Side-chain replacements in a minibinder for a cupin domain protein

The target is the Cupin 2 conserved barrel domain protein from Desulfovibrionaceae.

Target sequence: MAGERPYFIQRRTVVAETPRLRVAEMTLGPGEHVPLHKHSRASDVFYCLAGRLRLVAGQPGERDGEEAVLAPGESFSVAAGRPHMAVNDGADTCRYLLVQHGETIDYVPLGENEEA

Starting binder sequence: SFMDLVDLLFDILEEFAEELKGKFKFDFEEIKEFVKELVGKKSKEIVIDFLLALIEIFEEFLDLYKKGEGSDEELEKDFAEKLEKLKEEFKKQ

This is the structural model for those sequences.
Amino acid sequence: MAGERPYFIQRRTVVAETPRLRVAEMTLGPGEHVPLHKHSRASDVFYCLAGRLRLVAGQPGERDGEEAVLAPGESFSVAAGRPHMAVNDGADTCRYLLVQHGETIDYVPLGENEEA
Amino acid sequence: SFMDLVDLLFDILEEFAEELKGKFKFDFEEIKEFVKELVGKKSKEIVIDFLLALIEIFEEFLDLYKKGEGSDEELEKDFAEKLEKLKEEFKKQ
């Protein structure tokens, strides 16, 4: 259940992986997103390679919510356990590196799942 | 920050080296000094491209080592040659 990927994006390529680290190159077409989720014991670093990427961290309605829009060369970090989502709301394809690090790397969906 | 990303990419390289259980000496301080020089002279894209390419060379090295292909000395020589070629390529960019 928790390991199922409930989202559709243009491409995800794992560049390197160890038990405590994963580097992936993510490609989101216009309007694609990674829905709200969290990693229980891992942190994320997002580094934009091309296009633009909108990151939203925190639960919907949370007073301490954060939002960032990354241009190429900009980064954003999400602490372990903090809900977040990633959105390409631009007109061009977005590419970014996702570096995940921690004790273990899980995926816990928190929003409505996209069912086929 | 950008330097946090660089540090995390180095953590991956160090974990690959630990899988080799200390059989090979990799001079990570020399590589870190080279990356520091790149950061001061080159774009962030060039620095990241170098680190990703280096990760690929390490992955290939680890894969060959696990398969038992070639002697340890041959593998170490091959890695050193690929590393030097990579450093030269990125000095020129």

However plausible they seem, the structures and binding effects described here are all computed predictions, not measurements.

Q: If we replace binder Leu52 with Glu, should we expect the starting design to improve?

A: No, expect a decline. Leu52, in helix 3, rests against target Leu97, and with Glu there the binder has no reliably modelled position on the target. A carboxylate is probably costly to bury against a hydrocarbon side chain. The starting sequence remains the working design.

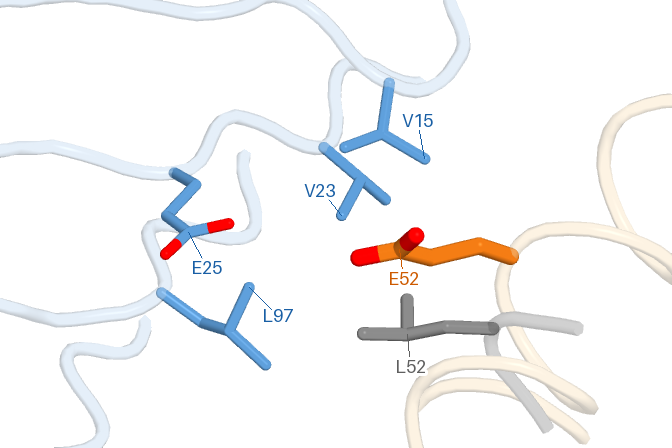
Binder Leu52 (gray) to Glu (orange), with target Val15, Val23, Glu25 and Leu97 in blue. In every panel, a dashed line is a polar contact in that particular model; the description keeps to bonds found in a majority of the models.

Q: In terms of binding, is binder Leu5 to Ala an improvement or a regression from the working design?

A: A predicted regression. Leu5, in helix 1, lies against target Tyr47 and Val99, while the Ala variant finds no convincing fit. A lone methyl group is likely too short to reach both residues.

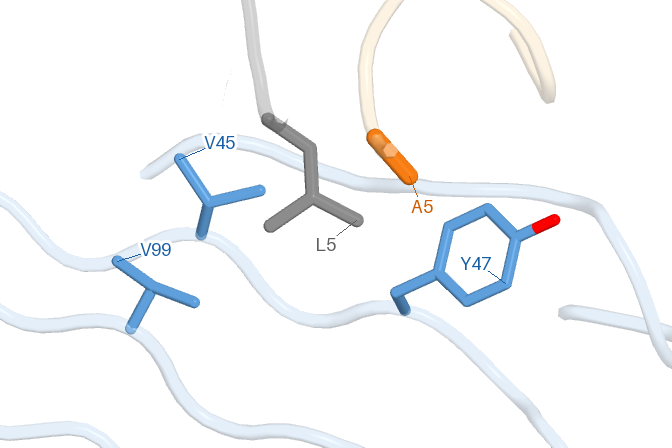
Binder Leu5 to Ala, with target Val45, Tyr47 and Val99.

Q: Does Leu5 to His make the binder a weaker or stronger partner for the target?

A: Weaker, by prediction. The packing against target Tyr47 and Val99 gives way to an uncertain complex. His offers more bulk than Ala, but its flat, polar ring seems a poor substitute for a branched hydrocarbon.

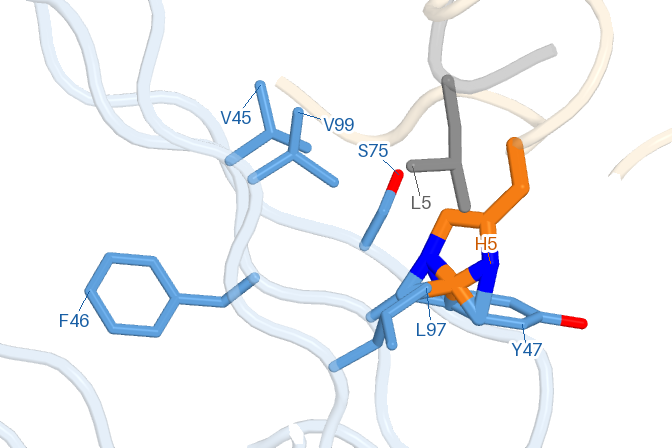
Binder Leu5 to His, with target Val45, Tyr47, Ser75 and Val99.

Q: Does Glu15 to Leu reduce the binder's affinity for the target?

A: Yes, it reduces the predicted affinity. Glu15, in helix 1, touches and hydrogen-bonds to target Thr18 and forms a salt bridge with Arg20 in a target loop. A Leu side chain can make neither polar interaction, which may be why the variant cannot be placed with confidence.

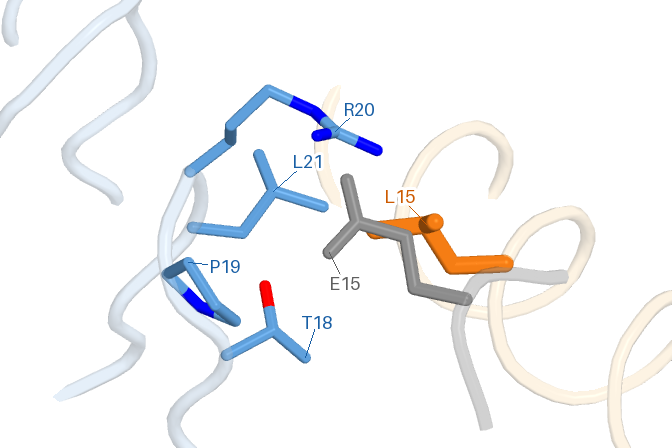
Binder Leu replacing Glu15, overlaid on the earlier pose beside target Thr18, Arg20 and Leu21.

Q: If we introduce Phe2 to Trp, should we expect the binder to improve?

A: No, a decline is expected. Phe2, near the start of helix 1, meets the ring of target Tyr47. Trp is also aromatic, yet it yields no dependable bound structure. Its larger double ring may not fit the space that Phe occupies.

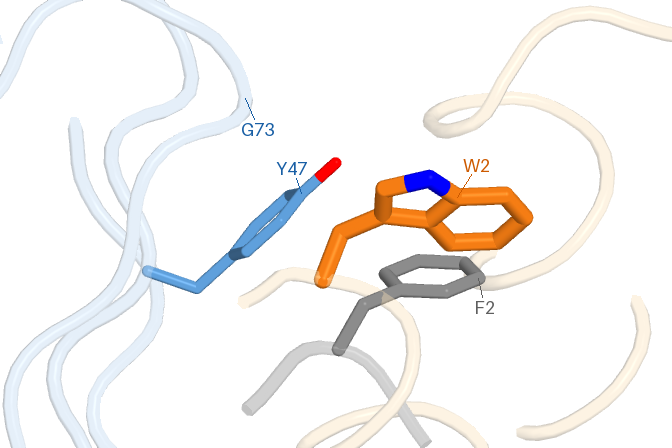
Binder Phe2 to Trp, with target Tyr47 and Gly73.

Q: For binding, is the binder's Leu52 to Trp variant an improvement or a regression?

A: A regression, as computed. Leu52 has a defined contact with target Leu97, whereas the Trp variant has no clear docking position. Hydrophobicity alone appears insufficient here, and the bulky indole may crowd the target's strands.

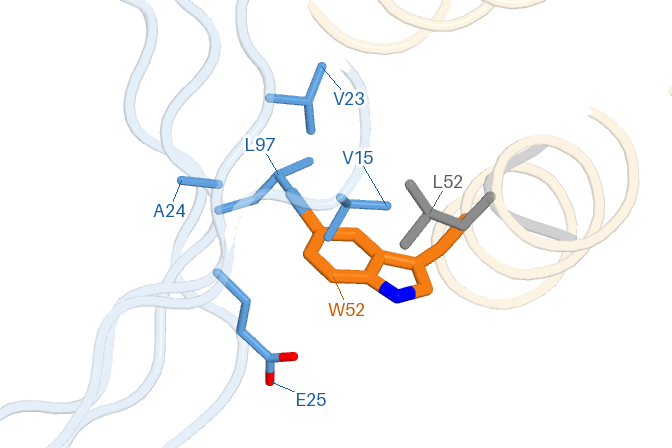
Binder Leu52 to Trp, with target Val15, Val23, Glu25 and Leu97.

Q: Is the binder a weaker or stronger partner with Leu52 to Tyr?

A: Weaker, the prediction suggests. Again no trustworthy arrangement takes the place of the contact with target Leu97. Taken with the Glu and Trp rounds, this suggests that the position suits a moderately sized aliphatic side chain, so Leu52 stays.

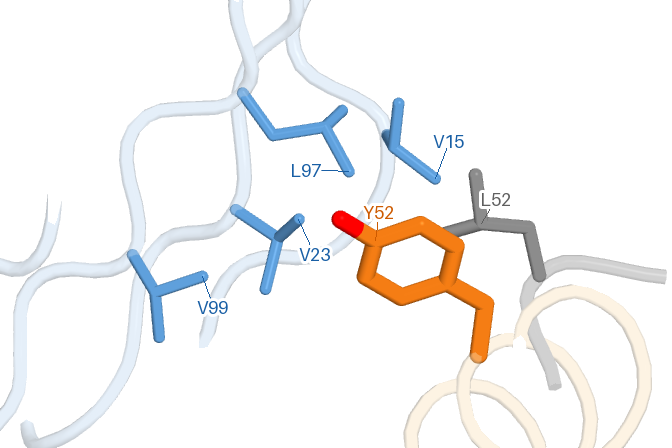
Binder Leu52 to Tyr, with target Val15, Val23, Leu97 and Val99.

Q: Does Glu15 to Trp lower the binder's affinity?

A: Yes, it is predicted to, and the binding geometry becomes uncertain. Like Leu, Trp lacks the carboxylate that hydrogen-bonds to target Thr18 and pairs with target Arg20. Extra nonpolar surface apparently does not make up for that loss.

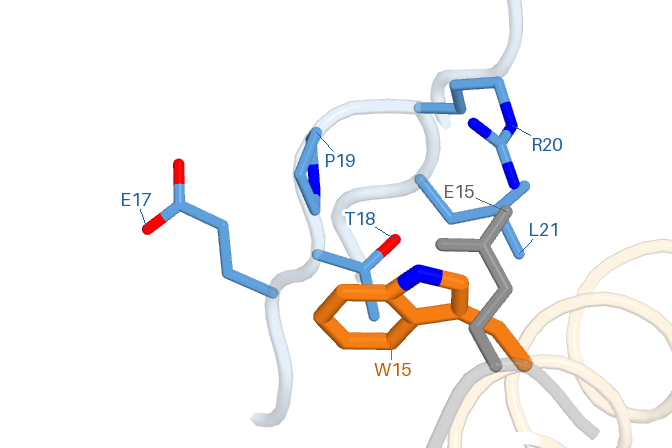
Binder Glu15 to Trp, overlaid on the earlier pose beside target Glu17, Thr18 and Arg20.

Q: If we make the replacement Phe16 to Glu, should we expect a better binder?

A: No, expect no meaningful change. Phe16, in helix 1, leans on target Thr18. With Glu the binder shifts, and the new side chain touches and hydrogen-bonds to target His101. Binder Leu9 now reaches target Val99, binder Ile12 meets His101, and binder Glu19 forms a salt bridge with target Arg20. In exchange, binder Leu5 and Leu8 lose Val99, and Leu8 also loses His101. The gains and losses seem to cancel, and the working design keeps Phe16.

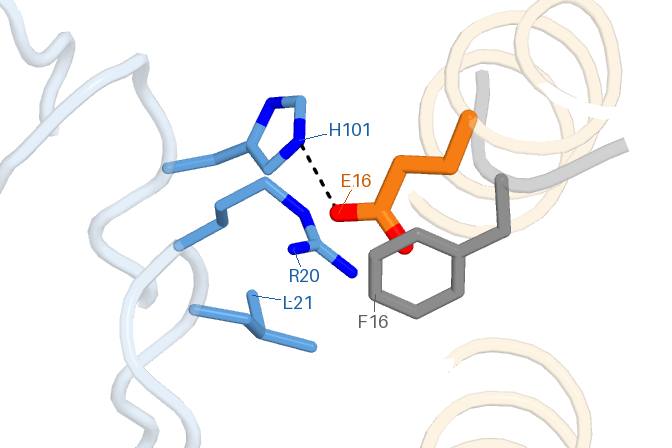
Binder Phe16 to Glu, with the old binder laid onto the new pose near target Arg20, Leu21 and His101.

Q: In binding terms, is binder Leu5 to Gln an improvement or a regression?

A: A regression is predicted, with no settled placement for the binder. Gln is close to Leu in size but brings a polar amide to target Tyr47 and Val99, where it probably sheds water without finding good hydrogen-bond partners.

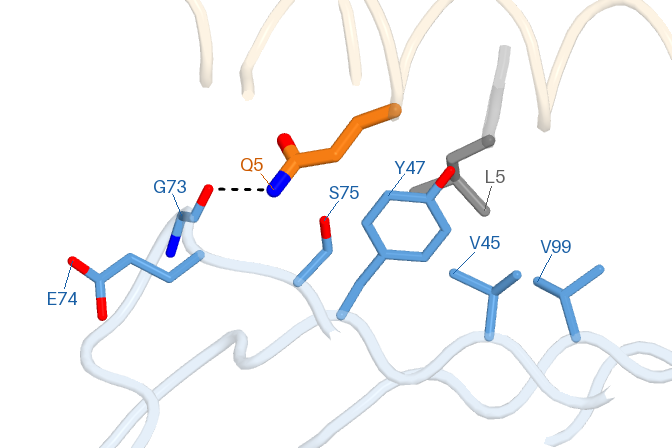
Binder Leu5 to Gln, with target Val45, Tyr47, Ser75 and Val99.

Q: Is the binder's Leu5 to Ser variant a weaker or stronger partner for the target?

A: Weaker, as modelled. Ser is both small and polar, and no credible complex replaces the one in which Leu spans target Tyr47 and Val99. The Ala, His, Gln and Ser results together suggest that this site needs both reach and nonpolar character.

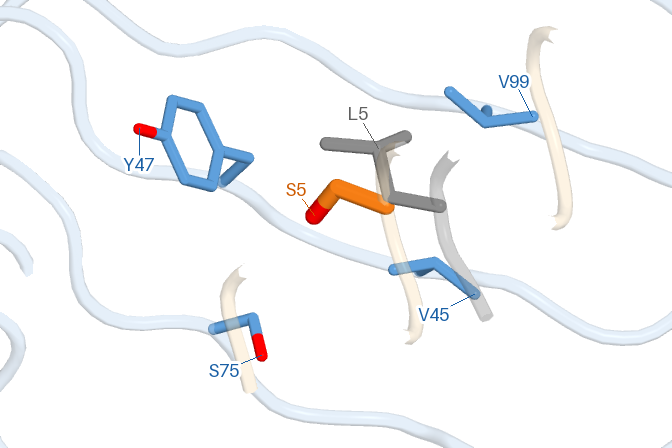
Binder Leu5 to Ser, overlaid on the earlier pose beside target Val45, Tyr47, Ser75 and Val99.

Q: Does Glu56 to Arg reduce the binder's affinity for the target?

A: No, it raises the predicted affinity. Glu56, in helix 3, has no consistent contact with the target, whereas Arg lies against target Val15. Binder Glu59 meanwhile loses touch with target Ala16. The long Arg side chain likely adds useful packing, and its positive charge may suit a surface that includes target Glu25. Arg56 enters the working design.

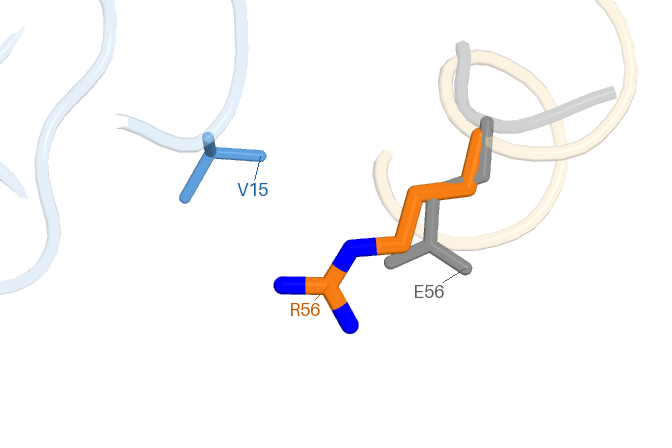
Binder Glu56 to Arg, with target Val15.

Q: If we introduce Lys44 to Met, should we expect the binder to improve?

A: No, expect it to decline. Lys44 only grazes target Tyr47 and Gly73, yet the Met variant has no well-defined bound position. Such slight contacts do not explain the result. The working design keeps Lys44.

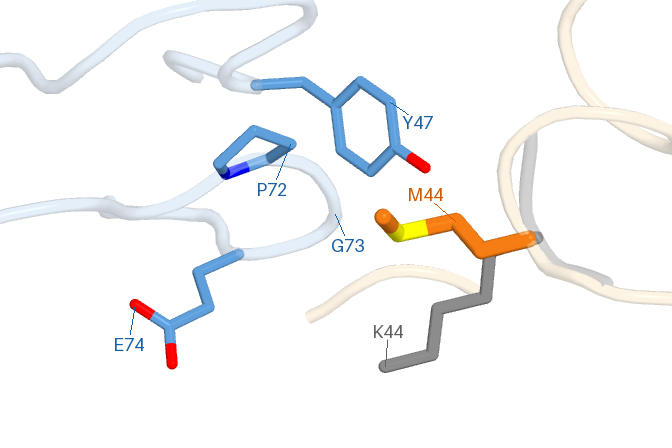
Binder Lys44 to Met, overlaid on the earlier pose beside target Tyr47 and Gly73.

Q: In terms of binding, is binder Phe16 to Ile an improvement or a regression from the working design?

A: A large predicted improvement. Ile gives up the Phe contact with target Thr18 and merely brushes target Ala16. The gains lie elsewhere on helix 1, where binder Leu9 settles against target Leu97 and binder Ile12 against target Ala16 and Glu17. Removing the bulky ring may let the helix seat more closely. Glu also removes the ring but brings no net benefit, perhaps because its polar group favors a different pose. Ile16 is carried forward with Arg56.

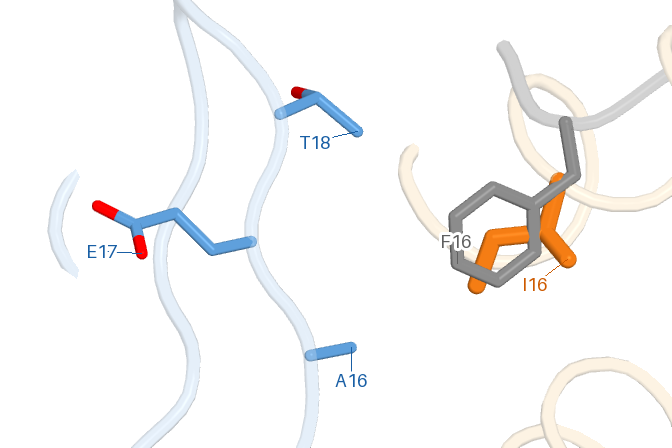
Binder Phe16 to Ile, with target Ala16, Glu17 and Thr18.

Q: Does Arg56 to Ile leave the binder a weaker or stronger partner?

A: Much weaker, by prediction. In the current working design Arg56 forms a salt bridge with target Glu25. Ile instead touches target Ala16, and the binder moves. Binder Ile12 gains target His101, binder Ile55 gains target Leu21, and binder Glu19 pairs with target Arg20. However, binder Phe2 leaves target Tyr47, and binder Leu5 leaves target Val45 and Val99. The charge pair with Glu25 plausibly helps hold an orientation in which the start of helix 1 packs well. Arg56 stays.

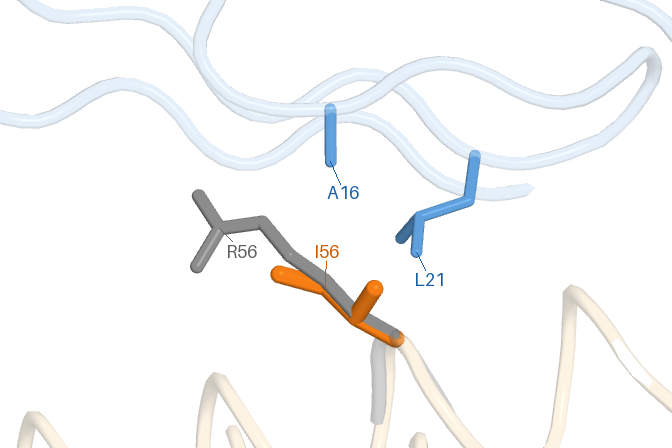
Binder Arg56 to Ile, with the old binder laid onto the new pose near target Ala16 and Leu21.

Q: Does Glu59 to Asn lower the binder's affinity for the target?

A: No, the predicted affinity rises greatly. Glu59, in helix 3, is back against target Ala16 in the working design, and Asn touches the same residue, so the contacts do not account for the gain. One possibility is that a shorter, neutral side chain is better tolerated near acidic target Glu17. Asn59 is kept.

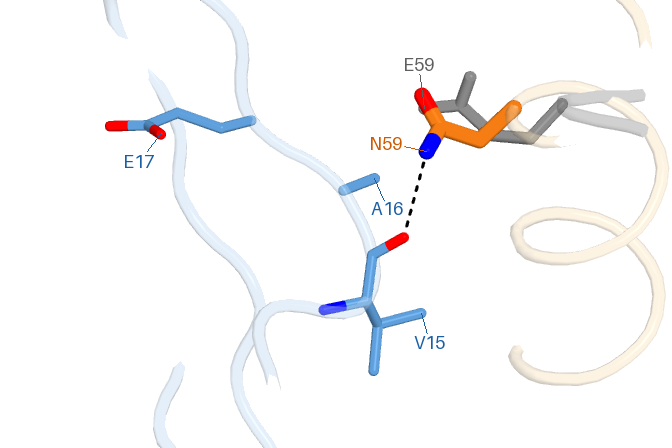
Binder Glu59 to Asn, with target Val15, Ala16 and Glu17.

The best design overall combines Phe16 to Ile, Glu56 to Arg and Glu59 to Asn. It is predicted to bind far better than the starting design, and its interface is modelled with confidence.

Final binder sequence: SFMDLVDLLFDILEEIAEELKGKFKFDFEEIKEFVKELVGKKSKEIVIDFLLALIRIFNEFLDLYKKGEGSDEELEKDFAEKLEKLKEEFKKQ

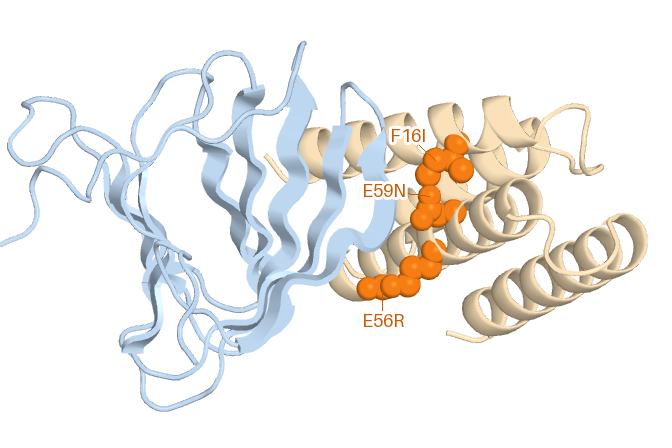
The final complex, with the target in pale blue, the binder in pale orange, and binder Ile16, Arg56 and Asn59 as orange spheres.

The predictions favor a binder that covers the target's strands with closely fitting nonpolar side chains from helices 1 and 3. Binder Phe2 and Ile48 meet target Tyr47, binder Leu5 spans target Tyr47 and Val99, and binder Leu8 covers target Val45, Val99 and His101. Binder Leu9 and Leu52 share target Leu97, with Leu9 also reaching target Val23. Binder Ile12 sits among target Ala16, Glu17, Thr18, Leu21 and Val23.

Around that core, they favor Glu at binder position 15 to hydrogen-bond with target Thr18, and Arg at 56 to lie on target Val15 and pair with target Glu25. Near target Ala16, they prefer a compact nonpolar Ile at binder position 16 and a neutral Asn at 59. The binder replacements they argue against are small or polar residues at 5, a larger ring at 2, an acid or a large aromatic at 52, and hydrophobic substitutes for the charged residues at 15, 44 and 56.